A leucine on a helix of the target, a bacterial protein with a polymerase nucleotidyl transferase domain, is the landmark of this site. Beside it runs a low stretch of glycine and alanines, with charged residues around the rim. The binder is a nanobody, numbered sequentially along its chain. The structures are models, and every effect on binding is judged from a computed interface, with nothing measured.

Target: MNTKLKSLLEELKAGLQSRHGSRLHGVYLYGSYARDEESRDSDVDVLIVLDAIPSYAAEVDRTGALIAALSLKYSVSISRVFVSQRDWTQGQSPFLLNAREEAIAA

Starting nanobody: QVQLQESGGGLVQPGGSLRLSCAASGSIASIYATGWYRQPPGKQREWVATIDKDGITDYADSVKGRFAISRDNAKNTVYLQMNDLKPEDTAVYYCNAYTEYDQSWGQGTQVTVSS

Modelled complex:
């Protein structure tokens, strides 16, 4: 993982910690950047683990400013998904199986 | 759809100041963050500063302490106050608005720092 990406993920994690506090259980890089297969147009795919997600749309709104600011700062497109701690540890969907296999802790 | 129009560029001596404006219109409620970029002659466009919808600001190291980004919500305008200008600050300055769906760019405004 290059220095620019490490700095991005550190700032993202810090911003999420400030917003979610004890609800935040993890921040993970996945997708092409985690596999070292990214192209110039690849999104930085980030998976955010929270204790629970009563409203997915609320979490999108809560993080929108942070994601936008970092996307501008680092000249990348950040794609984020939210997953509950239960789903992250126990979920069996194809997405979660693949994400857990390739994910890199931020 | 967000439209952006920059203004305030010009010729200034080293050590001088300019204030750039980025006026937004259209679907402005959808903006999560607004930023300034610059493209020096013969170089790639580089990030300068960002202000998000919560008012949190950040700056490139090369301008920190000299530039200040701010927002006037009544005028839907983001400003970049540039102080202690140096020849290396010479560039076309672009503003950019990031929404959940896409980005919008202004057309750019030229800043030239020369004696």
């Amino acid at each position: 993982m290059n220095t620019k990406l490490k700095s991005l993920l550190e700032e993202l994690k810090a911003g999420l910690q400030s917003r979610h506090g004890s609800r935040l259980h993890g921040v993970y890089l996945y997708g092409s950047y985690a596999r070292d297969e990214e192209s110039r147009d690849s999104d930085v795919d980030v998976l955010i683990v929270l204790d629970a997600i009563p409203s997915y749309a609320a979490e999108v709104d809560r993080t929108g400013a942070l994601i936008a600011a970092l996307s501008l700062k680092y000249s990348v497109s950040i794609s984020r998904v939210f997953v509950s701690q239960r789903d992250w540890t126990q979920g069996q969907s194809p997405f979660l199986l693949n994400a857990r296999e390739e994910a890199i802790a931020a | 759809q967000v439209q952006l129009q920059e203004s305030g560029g010009g010729l200034v001596q080293p050590g001088g100041s300019l204030r750039l404006s980025c006026a937004a219109s259209g679907s402005i409620a959808s903006i999560y963050a607004t930023g300034w970029y610059r493209q020096p002659p013969g170089k790639q466009r580089e990030w300068v500063a960002t202000i998000d919808k919560d008012g949190i600001t950040d700056y490139a190291d090369s301008v920190k302490g000299r530039f200040a980004i701010s927002r006037d919500n009544a005028k839907n305008t983001v400003y970049l106050q540039m102080n202690d200008l140096k020849p290396e600050d010479t560039a076309v300055y672009y503003c950019n608005a990031y929404t959940e769906y896409d980005q919008s760019w202004g057309q750019g405004t030229q800043v030239t720092v020369s004696s």

At the outset, the binder's Y37, N96 and Y98 surround that leucine, target L72, while CDR1 and CDR2 cover target G64, A65, A68 and A69. Binder D54 and D58 form salt bridges with target R19 and K73, respectively. Each round mutates the binder and compares the result with the parent, the best design so far.

Round 1 makes D52I in CDR2, and the predicted effect is strongly negative. The aspartate rests against target A65, whereas the isoleucine variant cannot be placed reliably. A hydrophobic neighbour for alanine seems reasonable, but the acid may help shape the loop or complement nearby target R19.

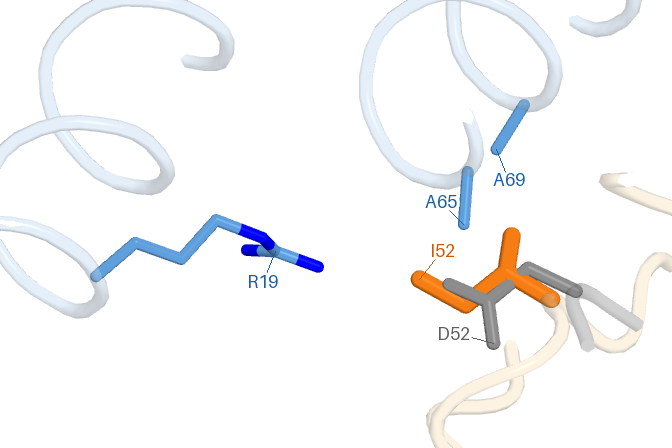
D52I beside target R19, A65 and A69, with the old side chain in gray, the new one in orange and target residues in blue. Throughout, dashed lines are the polar contacts of just the one model drawn; the text follows the consensus of the predictions, so the two can differ.

Round 2 introduces Y98M in CDR3 and yields a better predicted binder. Tyrosine lies against target A68, S71 and L72; methionine keeps A68 and L72. A flexible nonpolar chain probably follows this surface more easily than a rigid ring. Y98M is carried forward.

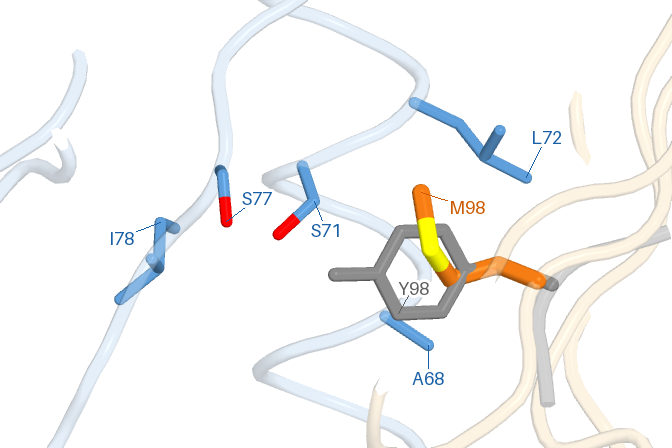
Y98M with target A68, S71 and L72.

In round 3, D52M is predicted to be highly deleterious. The aspartate's contact with target A65 gives way to an uncertain binding mode. Since unbranched methionine fares like isoleucine, loss of the acid is a likelier cause than branching.

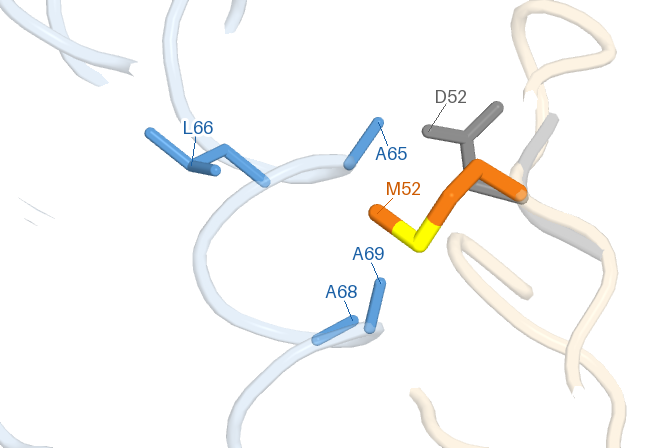
D52M laid onto the parent's pose, near target A65, A68 and A69.

T50S, in round 4, is predicted to be neutral. This CDR2 threonine sits against target A69, while serine only grazes A69 and L72. Binder W47 gains contact with L72 as binder A33 loses A69, changes that may offset each other. The parent keeps threonine.

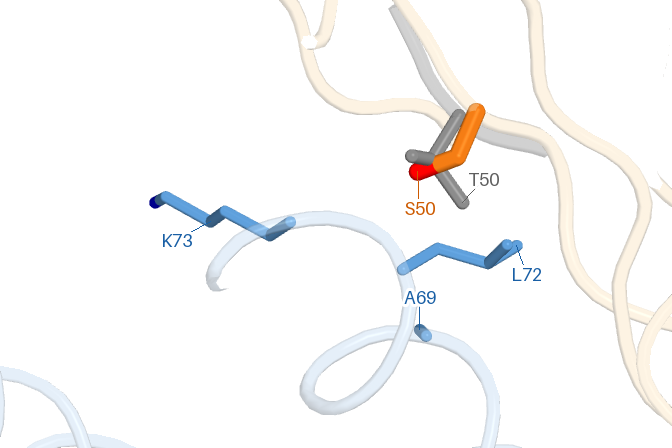
T50S with target A69, L72 and K73.

Round 5 combines A33S in CDR1 with E100G and Q103T in CDR3, giving a much poorer predicted binder. In the parent, A33 nestles against target A68 and A69, E100 pairs with target R80, and Q103 brushes L72. The variant has no dependable placement. A hydroxyl in a nonpolar contact or the missing salt bridge could each be responsible.

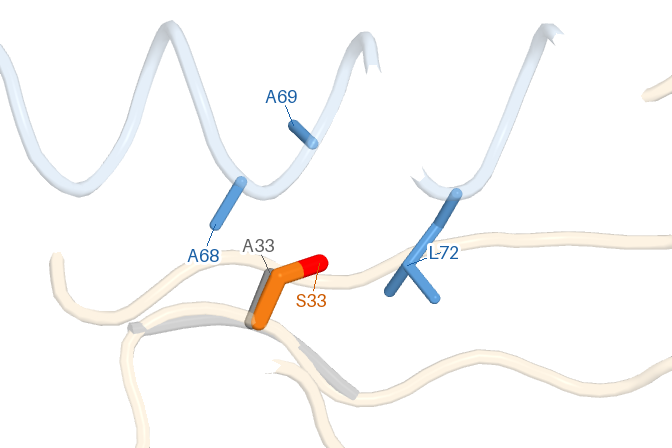
A33S laid onto the parent's pose, facing target A68, A69 and L72.

Round 6 tests T50N, with no appreciable predicted effect. Where threonine leans on target A69, asparagine hydrogen-bonds to that residue's backbone and reaches L72. The bond may only repay the cost of taking the amide out of water, and the mutation is not kept.

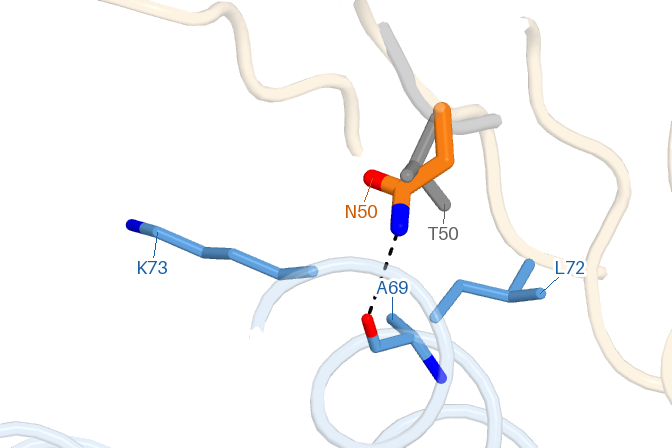
T50N with target A69, L72 and K73.

For round 7's D52E, K53V and N96E, the predicted effect is negative. E52 keeps target A65, adds A69 and forms a salt bridge with R19. In the same loop, V53 has only a glancing contact with A65, where lysine lay more closely. In CDR3, E96 still meets target L72 but puts a charge against a hydrocarbon side chain. That might outweigh the new bridge, although no mutation is isolated here.

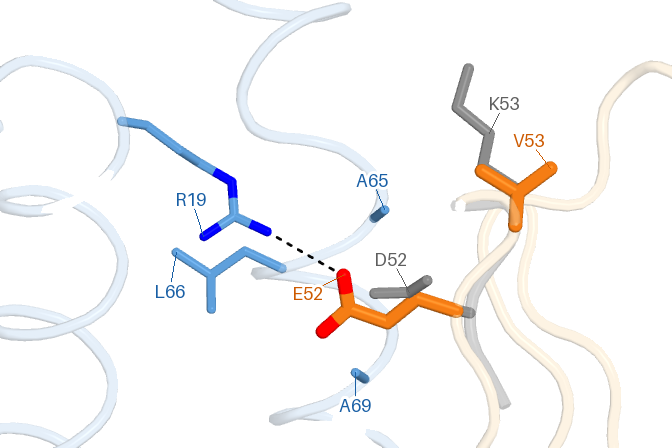
D52E and K53V with target R19, A65 and A69.

Round 8 brings together A33F, D54E and E100Q, which are predicted to be strongly deleterious as a set. The parent has A33 against target A68 and A69, D54 loosely beside R19 and A65, and E100 paired with R80. The model cannot settle the variant on the target. Crowding by the ring and loss of charge at position 100 are both plausible causes.

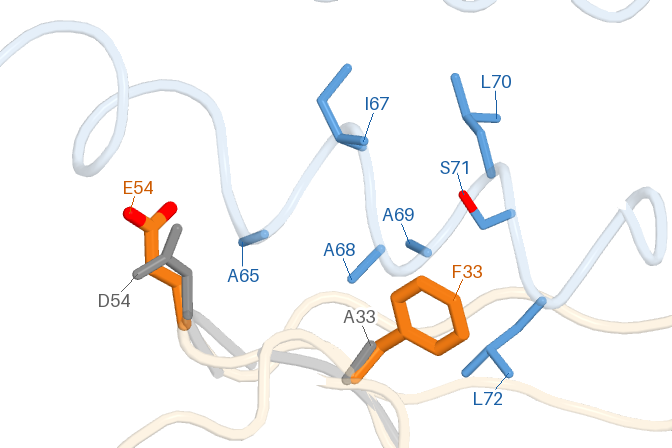
A33F and D54E laid onto the parent's pose, with target A65, A68, A69 and L72.

Y32I in CDR1, round 9, makes a far poorer predicted binder. Tyrosine covers target G64, A65 and A68, but with isoleucine the complex becomes uncertain. A side chain that branches next to the backbone may fit this flat patch badly or disturb the loop.

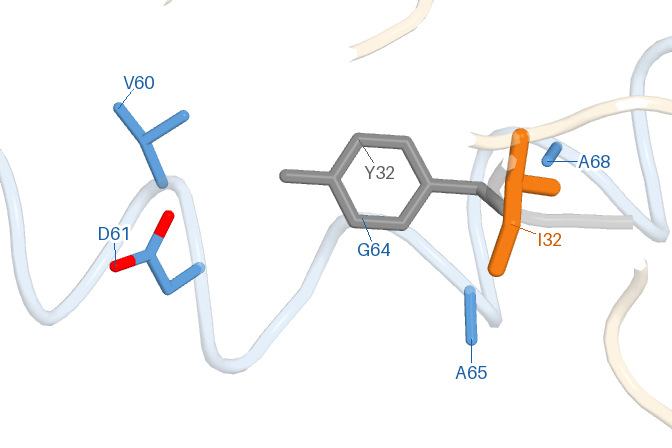
Y32I over target G64, A65 and A68.

Round 10 makes A33V, and the predicted effect is sharply negative. Alanine meets target A68 and A69 directly, while the valine variant finds no convincing position. Both residues are nonpolar, so the likely problem is lack of room against the helix.

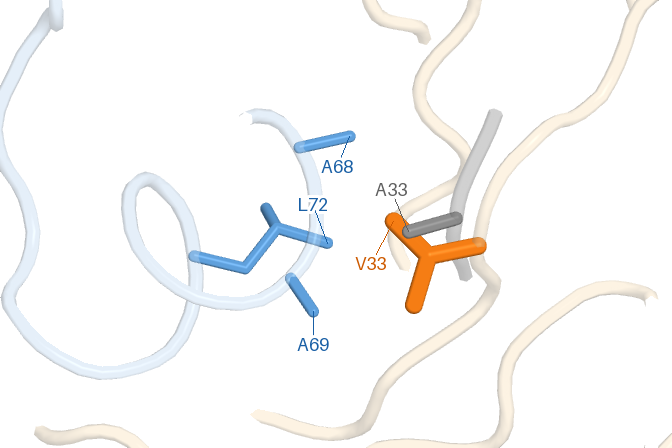
A33V facing target A68, A69 and L72.

In round 11, M98D is predicted to be very deleterious. Methionine's contacts with target A68 and L72 are replaced by an unresolved interface. Tyrosine and methionine can both cover this nonpolar surface, whereas a short carboxylate would probably lose its water without finding a partner.

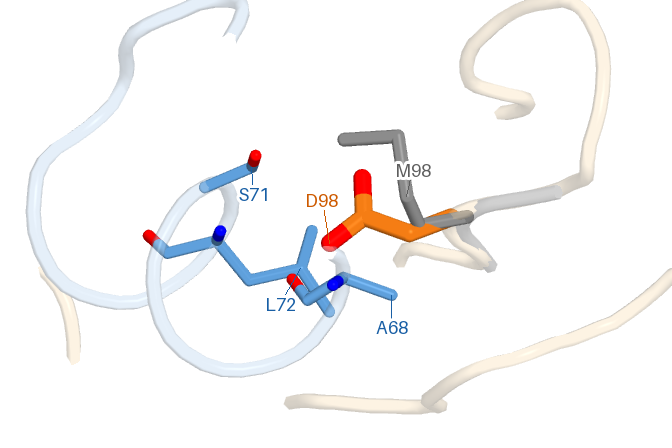
M98D laid onto the parent's pose, near target A68, S71 and L72.

Round 12 pairs I28V and Y32L in CDR1 with T57I in CDR2, producing a much better predicted binder. Positions 28 and 57 have no persistent target contact before or after. L32 keeps target G64 and A68 but gives up A65, and framework Y37 gains a hydrogen bond to the backbone of target K73. Leucine, smaller than tyrosine and branched farther out than isoleucine, may let the binder seat better, though this round cannot assign the credit. All three mutations are carried forward.

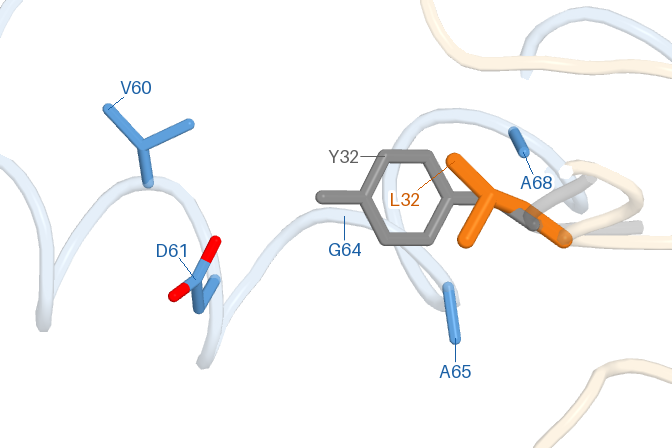
Y32L over target G64, A65 and A68.

N96I, in round 13, is predicted to be beneficial. Both side chains touch target L72, so the gain probably comes from giving the leucine a hydrophobic partner in place of an amide. N96I joins the parent.

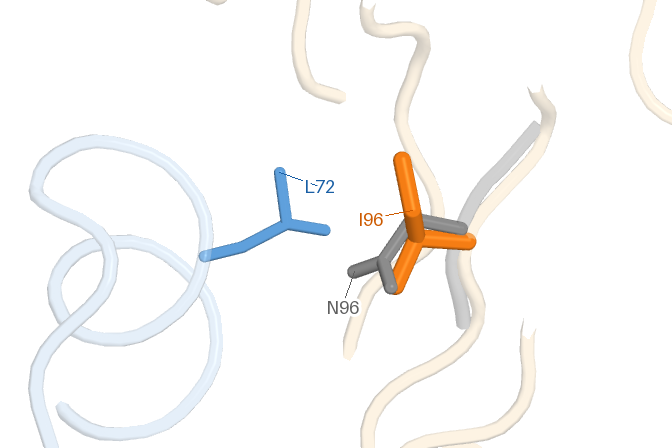
N96I against target L72.

Round 14 tries T50N in this newer background, and it is predicted to be neutral. Asparagine trades threonine's contact with target A69 for one with L72, this time without the backbone hydrogen bond. Threonine stays.

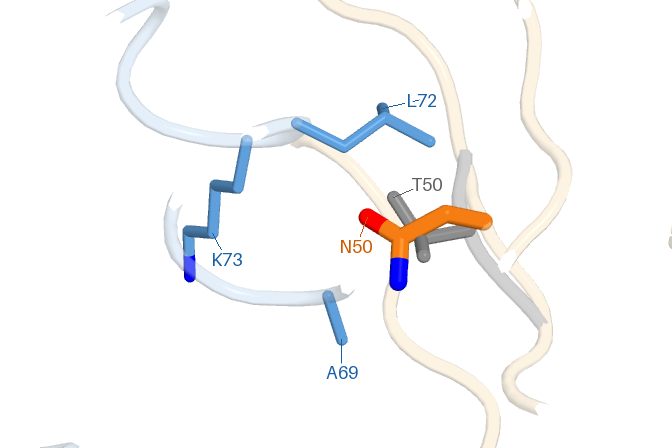
T50N beside target A69, L72 and K73.

Round 15 combines L32F, A33S and T50I, with a strongly negative predicted effect. The parent's residues at these positions together cover target G64, A68 and A69; the variant has no trustworthy pose. A33S also appears in round 5, which makes it a suspect, but added bulk at 32 or 50 could matter too.

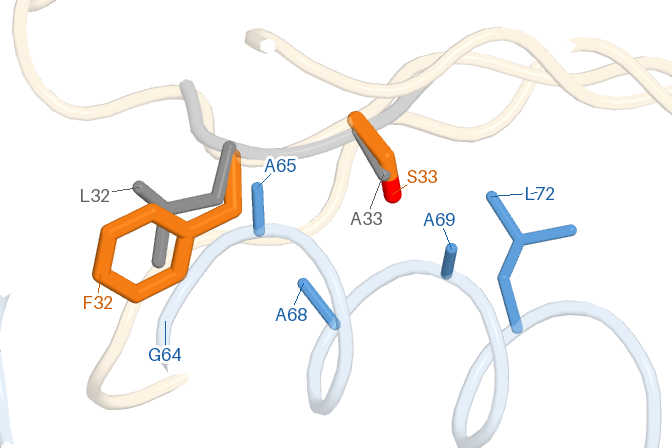
L32F and A33S laid onto the parent's pose, with target G64, A68 and A69.

In round 16, L32Y, I96N and M98Y restore three starting residues and give a far poorer predicted binder. Y32 regains target A65, N96 still touches L72, and Y98 covers A68, S71 and L72, as methionine does in this parent. Binder D58 adds close contact with target K73, but Y37 loses its bond to the K73 backbone. Much the same surface is covered, suggesting that side-chain shape and polarity make the difference.

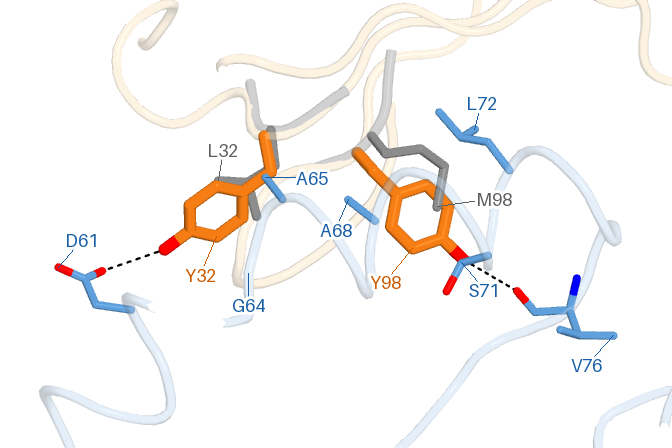
M98Y and L32Y with target G64, A65, A68, S71 and L72.

Round 17's L32F, K53Y and E100Y are together predicted to be highly deleterious. F32 keeps target G64 but shifts from A68 to A65, and position 53 only skims A65 either way. Y100 replaces the salt bridge to target R80 with a hydrogen bond and lies against V60, G64 and R80. The added contact apparently fails to make up for the other changes, whose individual costs are unknown.

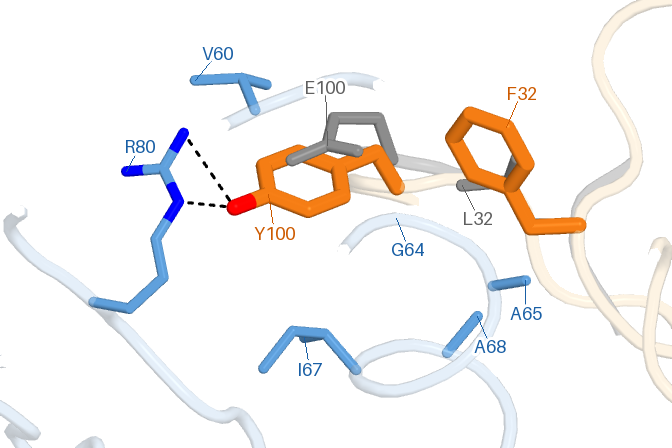
E100Y and L32F with target V60, G64, A65, A68 and R80.

Round 18 makes L32Y alone, and the result is a poorer predicted binder. Tyrosine adds target A65 to the G64 and A68 that leucine already covers, so broader contact does not mean a better fit. This isolates position 32 and supports Y32L as a contributor to the gain in round 12.

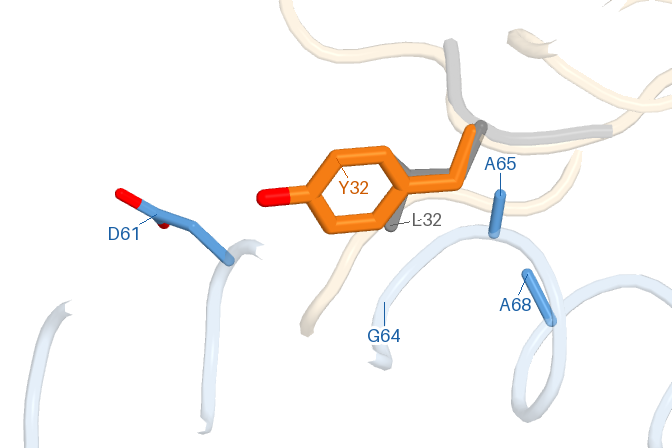
L32Y over target G64, A65 and A68.

The best design is the one from round 13, carrying I28V, Y32L, T57I, N96I and Y98M. It is a far better predicted binder than the start, and its interface is modelled with confidence.

Final nanobody: QVQLQESGGGLVQPGGSLRLSCAASGSVASILATGWYRQPPGKQREWVATIDKDGIIDYADSVKGRFAISRDNAKNTVYLQMNDLKPEDTAVYYCIAMTEYDQSWGQGTQVTVSS

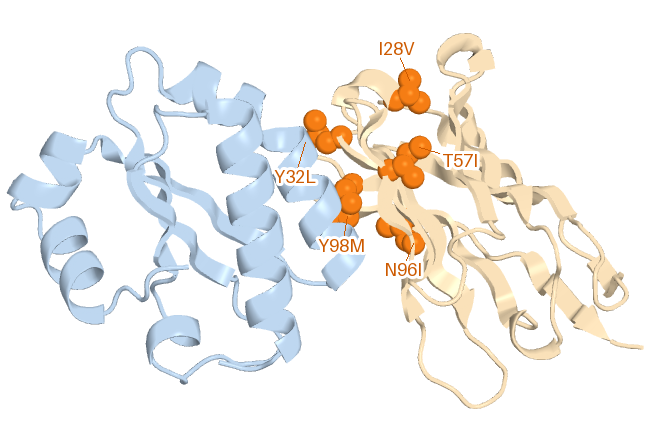
The final complex, with the target in pale blue, the binder in pale orange and side chains that differ from the start as orange spheres.

For this target, the predictions favor a close nonpolar fit along the helix from G64 to L72. That means leucine at binder position 32 over G64 and A68, a small alanine at 33 against A68 and A69, and isoleucine at 96 and methionine at 98 around L72. Framework Y37 bonds to the backbone of target L72 and K73, and W47 lies against K73; neither is varied here. Position 50 accepts threonine, serine or asparagine about equally.

At the rim, the predictions favor keeping aspartate at binder position 52. The best design also pairs binder D54, D58 and E100 with target R19, K73 and R80, respectively, although none of these bridges is tested alone and D58 sits near the like-charged target E11. The choices they disfavor are hydrophobic replacements at 52, extra bulk at 33, isoleucine or tyrosine in place of leucine at 32, and aspartate at 98.